# Editing a nanobody against a cyanobacterial metal-binding protein

The target is a metal-binding protein from Cyanobacteriota: MAQHVLIVCEACGSDKKTPGDTPGKRLMRQLQVLHQQWPRRAELDLETTGCLCVCDRPCAIAFVGTHKPSFLFGDLSPETSAEDLLIAAELYLDKADGMVPAYDLPLPLRSRRIARIPAAP

The starting nanobody, numbered sequentially along its chain: QVQLQESGGGTVQPGGSLKLSCSAAPEIRGRIQAVGWFRQAPGQEREFVAGIFLRLGLTYYADSVKGRFTISRDNAMNAVYLQMNSVKAEDTAVYYCAAQKTIPELTGEEEYDYWGQGTQVTVSS

This is the structural model for those sequences.
């Protein structure tokens, strides 16, 4: 059973004074639309979290997978990133070690991966 | 100016094939994420035909055209195509391409931000 999740920070963004429709919530809604139609939806869970500790670089997301490094991305556009994130998810799913080379990522994501957290031993 | 331009319409015999094209003006290409084809026959409501999410390539079809029509995009994402095979008289309509800036859903025409002017397809023997 594949144990992979894309986590979206829903709290971070410039609208902390109006917390109802944050950039992360807008991104998650688009991801949910795509995910419902996506043939690989059973291989990847979508989750939200309150904070990924990168509040000054919204939108932020993380890819997490069993026995794979986790990857943190920031500075993502809430309006245009959803398709590229599922393309990146396919790459992450398909790499047994989870190591996706930067040049394989969709262009808008190549400079926006900000952390790699090695897999737990 | 025109933001979406359809081409390829015309007359075709039942059982024949026709390929429609939709191109986006340069000023909107980087902003659109999905393209849909709709059609309207005389005396009928406009209906969804097929749609595609441009970057991911996911497609969706109305039941009435599944297996006969194929939506695709070129590799540069400058154009979207509707390949119409095994056409029937009921496919006679004006075909419109439309584009979305965001991704709420493919089938609802109210969710499309840009519309072409339409191209006539006539299926006649």
């Amino acid at each position: 059973m594949a144990q992979h999740v894309l986590i979206v920070c829903e709290a971070c963004g410039s609208d902390k004074k109006t917390p109802g429709d944050t950039p992360g919530k807008r991104l998650m809604r688009q991801l949910q639309v795509l995910h419902q139609q996506w043939p690989r939806r059973a291989e990847l869970d979508l989750e939200t979290t309150g904070c990924l500790c990168v509040c000054d670089r919204p939108c932020a997301i993380a890819f997490v997978g069993t026995h794979k490094p986790s990857f943190l991305f920031g500075d993502l556009s809430p309006e245009t990133s959803a398709e590229d994130l599922l393309i990146a998810a396919e790459l992450y799913l398909d790499k047994a070690d989870g190591m996706v080379p930067a040049y394989d990522l969709p262009l808008p994501l190549r400079s926006r991966r900000i952390a790699r957290i090695p897999a737990a031993p | 100016q025109v933001q979406l331009q359809e081409s390829g319409g015309g007359t075709v015999q039942p059982g024949g094939s026709l390929k429609l094209s939709c191109s986006a003006a340069p000023e909107i290409r980087g902003r659109i994420q999905a393209v849909g084809w709709f059609r309207q026959a005389p005396g009928q409501e406009r209906e969804f035909v097929a749609g595609i999410f441009l970057r991911l390539g996911l497609t969706y079809y109305a039941d009435s055209v599944k297996g006969r029509f194929t939506i695709s995009r070129d590799n540069a994402m400058n154009a979207v195509y509707l390949q119409m095979n095994s056409v029937k008289a009921e496919d006679t309509a004006v075909y419109y391409c439309a584009a979305q800036k965001t991704i709420p859903e493919l089938t609802g025409e109210e969710e499309y931000d840009y519309w072409g002017q339409g191209t006539q397809v006539t299926v006649s023997s």

Every structure and binding outcome here is a prediction from a modelled interface, not a measurement.

## F53L and L54W

In the binder's CDR2, F53 rests against target L34, while L54 grazes target E83. Predicted binding is reduced. The mutant has no reliable docked position, so contacts cannot explain the loss.

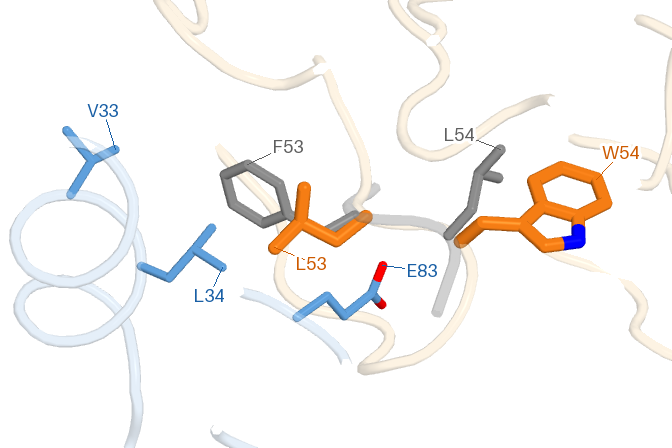
F53L and L54W near target V33, L34 and E83, with old side chains gray, new ones orange and target residues blue. These views use one predicted model apiece and draw its polar contacts as dashes; some don't hold up in repeat predictions, and the text doesn't count them.

## Q33H and L54D

Q33 in CDR1 hydrogen-bonds to the backbone of target E79, and binder L54 lies beside target E83. The mutant scores below the starting design. Its placement is uncertain, though an aspartate near that glutamate could be repelled.

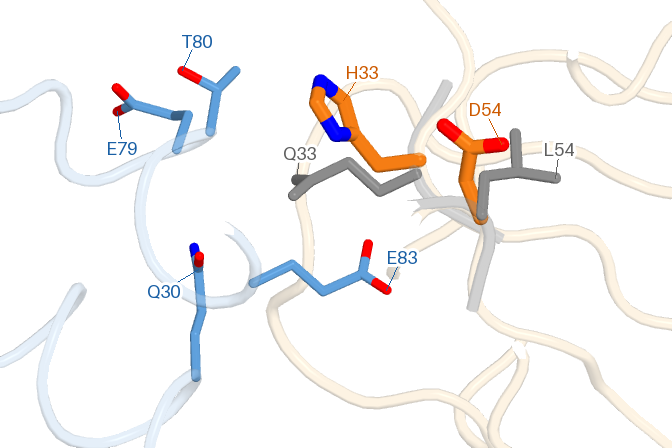
Q33H and L54D with target E79, T80 and E83.

## F53G and R55P

Binder F53 contacts target L34, and binder R55 lies against target E83, making a backbone hydrogen bond. The modelled interface deteriorates sharply, and no dependable pose emerges. Glycine removes the ring and proline removes a backbone NH; either might disrupt CDR2.

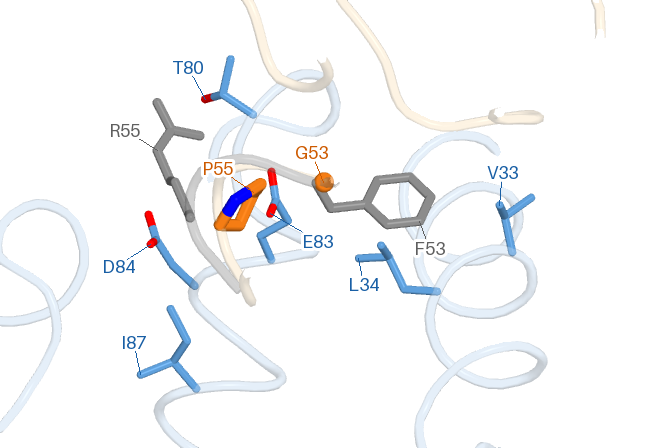
F53G and R55P, overlaid on the earlier pose, near target L34 and E83.

## L56F and L58E

In CDR2, L56 touches target E83, L86 and I87, with a backbone hydrogen bond to E83. Binder L58 meets target Q37, W38 and P39. The pair is computed to be strongly unfavorable. Without a trustworthy pose, crowding by phenylalanine and burial of a charge are only possibilities.

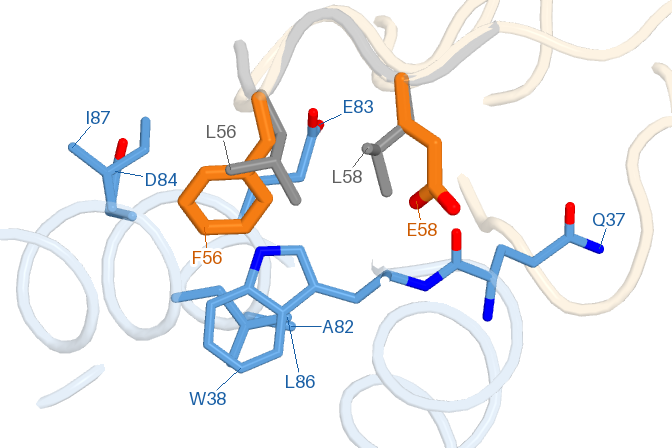
L56F and L58E, overlaid on the earlier pose, near target W38, L86 and I87.

## R55K and Y60M

Binder R55 leans on target E83, while Y60, also in CDR2, brushes target Q37. The modelled interface improves, and this mutant becomes the running best.

K55 keeps the arginine's contacts and adds a salt bridge to target D84. M60 stays peripheral, and binder L58 leaves target P39. The charge pair is a plausible cause, although neither edit is tested alone.

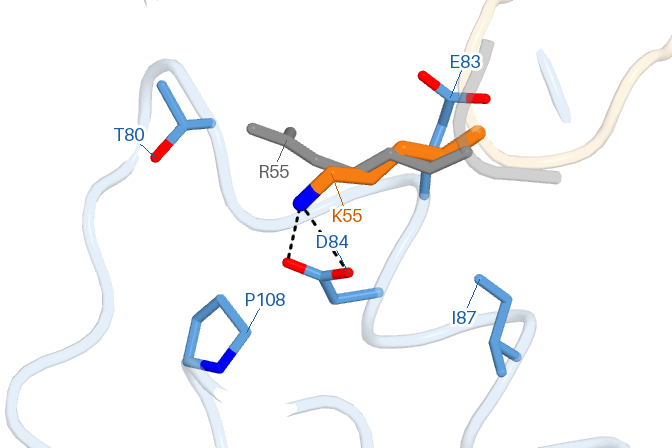
R55K beside target E83, D84 and I87.

## L54R and K55R

Binder L54 only skims target E83, whereas binder K55 pairs with target D84. This mutant scores far below the running best.

R55 preserves the salt bridge and R54 gains nothing. Elsewhere, binder Q33 loses its bond to target E79, and binder I103 leaves target E83, suggesting that the adjacent arginines shift the other loops.

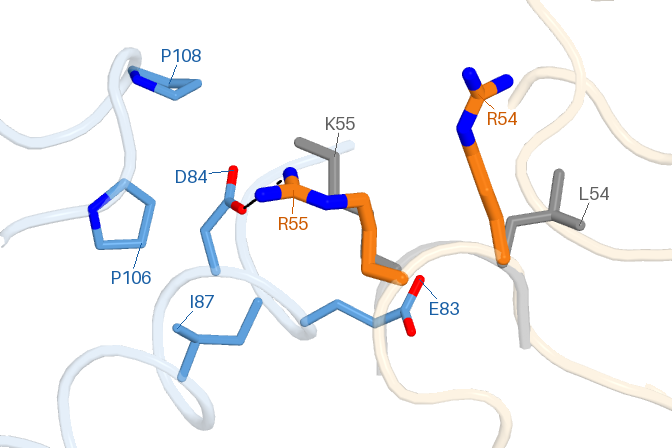
L54R and K55R near target E83, D84 and I87.

## Q33K and P104A

Binder Q33 bonds to the backbone of target E79 and touches T80 beside it; P104 in CDR3 grazes target V33. Predicted binding is greatly improved, and both edits carry forward.

K33 forms a salt bridge with target E83 and binder E105 reaches target V33, although binder K55 and L56 lose their backbone bonds to E83. The gain could come from charge pairing, from a CDR3 freed of proline's constraint, or both.

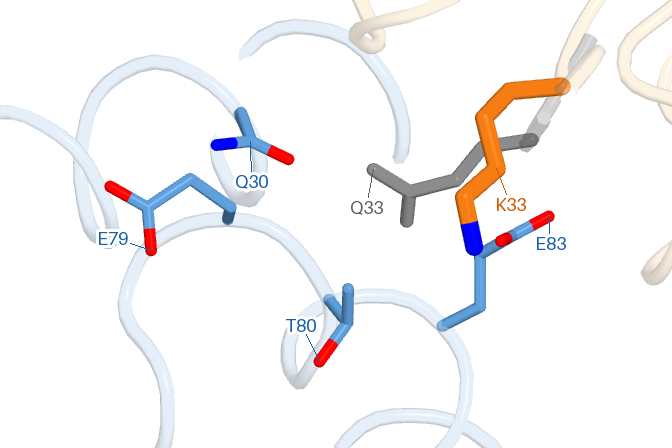
Q33K with target E79, T80 and E83.

## K55E and I103V

Binder K55 pairs with target D84, while I103 in CDR3 nestles among target Q30, V33, L34 and E83. The modelled interface deteriorates.

E55 puts negative charge beside target E83 and D84, the shorter V103 no longer reaches E83, and binder K33 loses its salt bridge. Repulsion probably contributes, perhaps alongside looser packing.

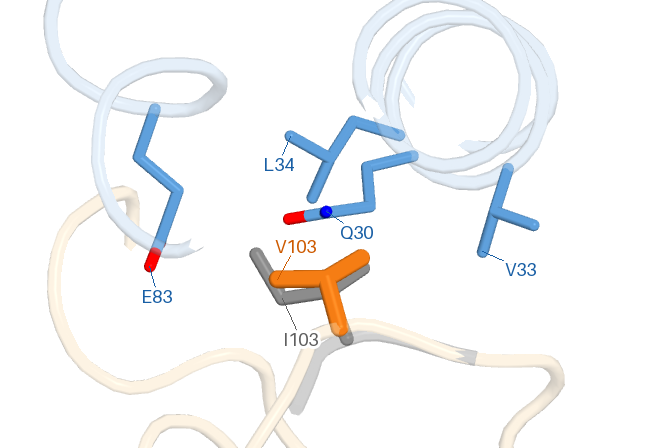
I103V among target Q30, V33, L34 and E83.

## K55R and L58M

Binder K55 engages target E83 and D84, and binder L58 now lies against target L34, Q37 and W38. Predicted binding is essentially unchanged, so the running best stays.

R55 retains the salt bridge and adds target I87, while M58 keeps leucine's partners. Preserving charge and hydrophobic character seems sufficient here.

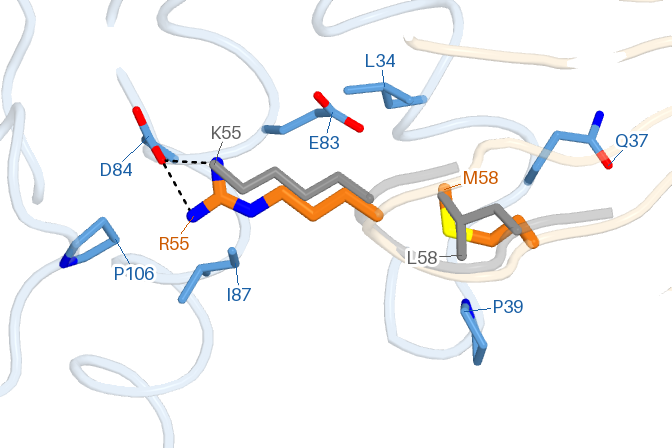
K55R and L58M with target L34, Q37, D84 and I87.

## T102V and I103S

In CDR3, T102 scarcely reaches target Q30, while I103 covers target Q30, V33, L34 and E83. These edits are computed to be highly unfavorable.

V102 remains marginal. S103 hydrogen-bonds to target E83 but gives up isoleucine's packing, and binder F53 and E105 leave target V33. A small polar group appears to be a poor substitute on this largely nonpolar patch.

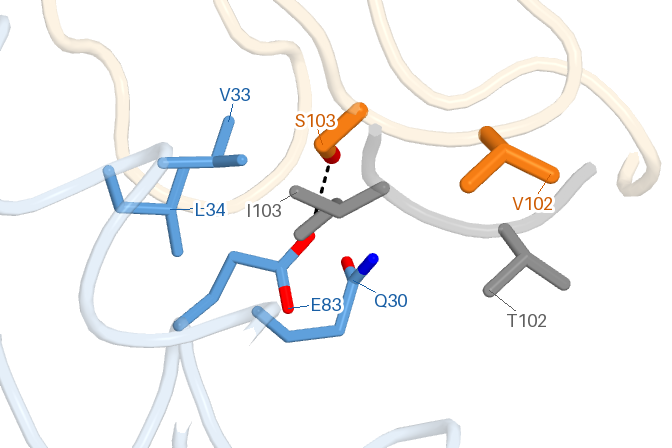
T102V and I103S near target Q30, V33, L34 and E83.

## T59L and I103H

T59 in CDR2 lightly touches target Q37, and binder I103 sits on the patch around target V33 and L34. Predicted binding is greatly reduced.

L59 finds no stable partner. H103 hydrogen-bonds to target Q30 and E83 and still touches L34, but loses V33; binder K33 also loses its salt bridge. As with serine, new hydrogen bonds apparently fail to replace the aliphatic fit.

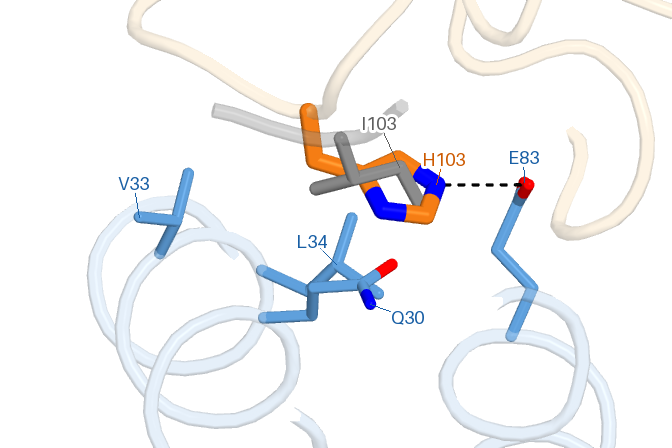
I103H with target Q30, V33, L34 and E83.

## L58W and E105F

Binder L58 contacts target L34, Q37 and W38, and E105 in CDR3 contacts target V33. The mutant scores about level with the running best and is not kept.

W58 additionally reaches target L86, and F105 adds target Q36 and Q37. However, binder F53, L56 and I103 lose target V33, L86 and Q30, respectively. The larger rings seem mainly to redistribute contact.

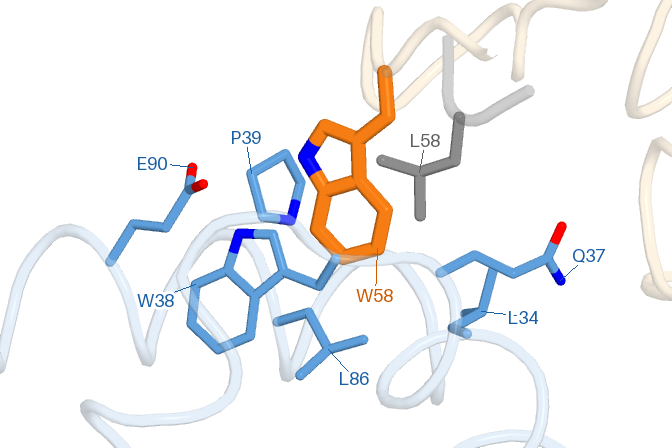
L58W near target L34, Q37, W38 and L86.

## L58K and T102K

Binder L58 rests on target L34, Q37 and W38, while binder T102 is at the fringe of target Q30. The modelled interface deteriorates markedly.

K58 forms a salt bridge with target E90 but keeps only W38 of its former partners. K102 makes no lasting contact, and binder K33 loses its salt bridge. The new charge pair probably cannot repay these losses.

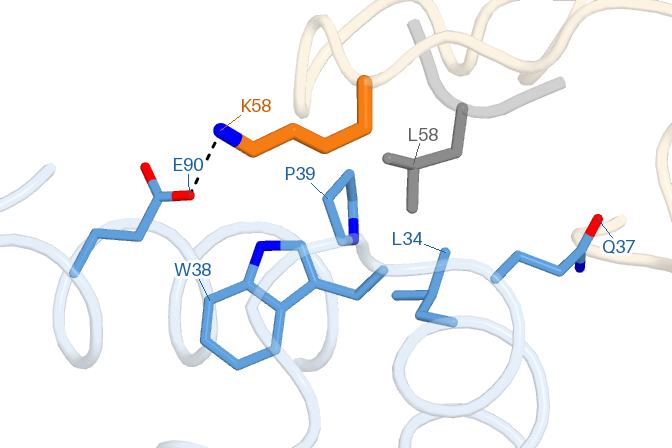
L58K with target L34, Q37, W38 and E90.

## L56V and L58S

Both binder leucines touch target L34, with L56 extending to target E83, L86 and I87, and L58 to target Q37 and W38. Shortening them is computed to be unfavorable.

V56 retains only target E83, and S58 only target Q37. Backbone bonds to E83 return as binder K33's salt bridge disappears. Lost hydrophobic coverage is the likely cost.

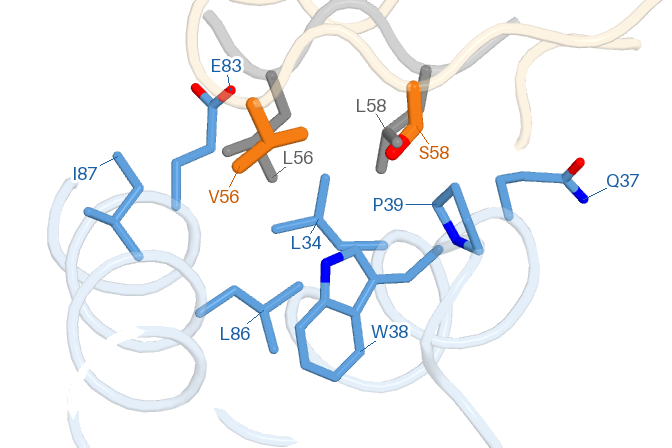
L56V and L58S near target L34, W38, L86 and I87.

## F53L and L58M

Binder F53 now spans target V33 and L34, and binder L58 meets target L34, Q37 and W38. The mutant scores well below the running best.

L53 hardly reaches the target, M58 trades target L34 for P39, and binder K33's salt bridge breaks. Because L58M is tolerated alongside K55R, removal of the aromatic ring is the likelier cause.

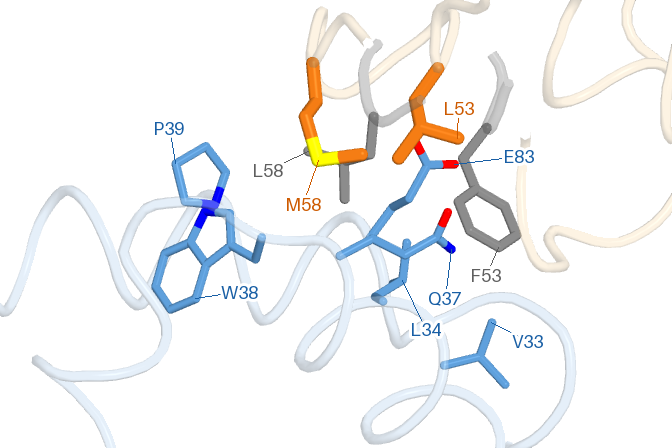
F53L and L58M with target V33, L34, Q37 and P39.

## K33Q and T102I

Binder K33 pairs with target E83, while binder T102 makes only glancing contact with target Q30. Predicted binding is improved, and both edits are kept.

I102 lies against target Q30 and E79. The restored Q33 again bonds to the backbone of target E79, and binder K55 and L56 recover their backbone bonds to target E83. Together, added packing and recovered hydrogen bonds appear to outweigh the lost salt bridge.

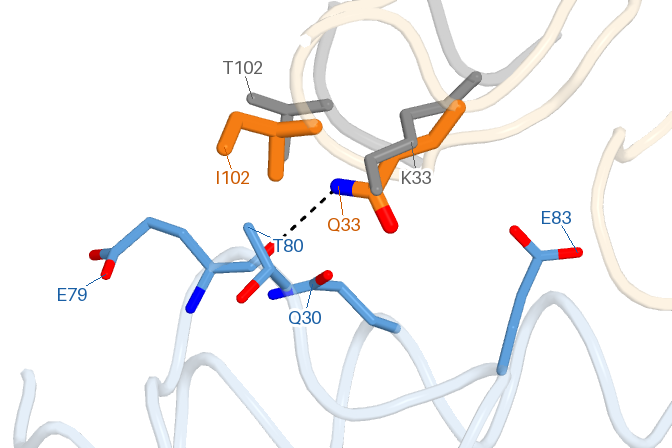
K33Q and T102I near target Q30, E79, T80 and E83.

## The final design and what the target wants

The best design overall carries R55K, Y60M, T102I and P104A, and its confidently modelled interface scores far above the start: QVQLQESGGGTVQPGGSLKLSCSAAPEIRGRIQAVGWFRQAPGQEREFVAGIFLKLGLTMYADSVKGRFTISRDNAMNAVYLQMNSVKAEDTAVYYCAAQKIIAELTGEEEYDYWGQGTQVTVSS

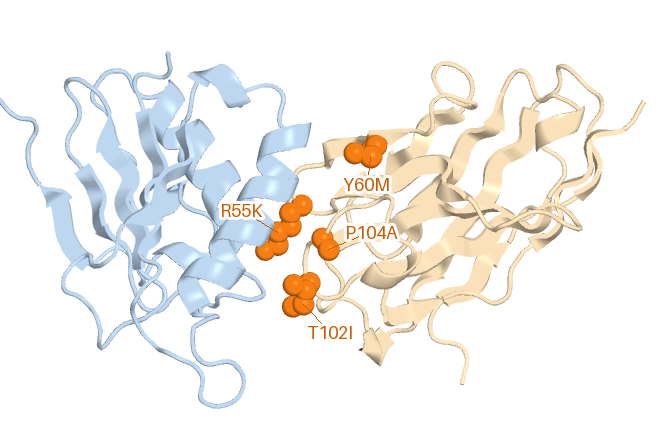
The final complex, with the target pale blue, the binder pale orange and side chains that differ from the start as orange spheres.

The predictions favor hydrophobic coverage of the target helices bearing V33, L34, L86 and I87. On the binder, that means an aromatic ring at 53, leucine at 56, isoleucine at 103 and a sizeable nonpolar residue at 58, where methionine or tryptophan can be tolerated.

For the target's acidic residues, they favor a positive side chain at binder 55 facing target D84, backbone bonds from binder 55 and 56 to target E83, and glutamine at binder 33 reaching the backbone of target E79. Lysine at 33 offers an alternative through target E83. Binder M60, I102 and A104 accompany predicted gains, though each arrives with another edit.

The predictions argue against negative charge at binder 55, small or polar replacements at the hydrophobic positions, and bulky or charged replacements for binder L54, all inferred from paired edits. A new hydrogen bond or salt bridge is not expected to help when it costs the central hydrophobic packing.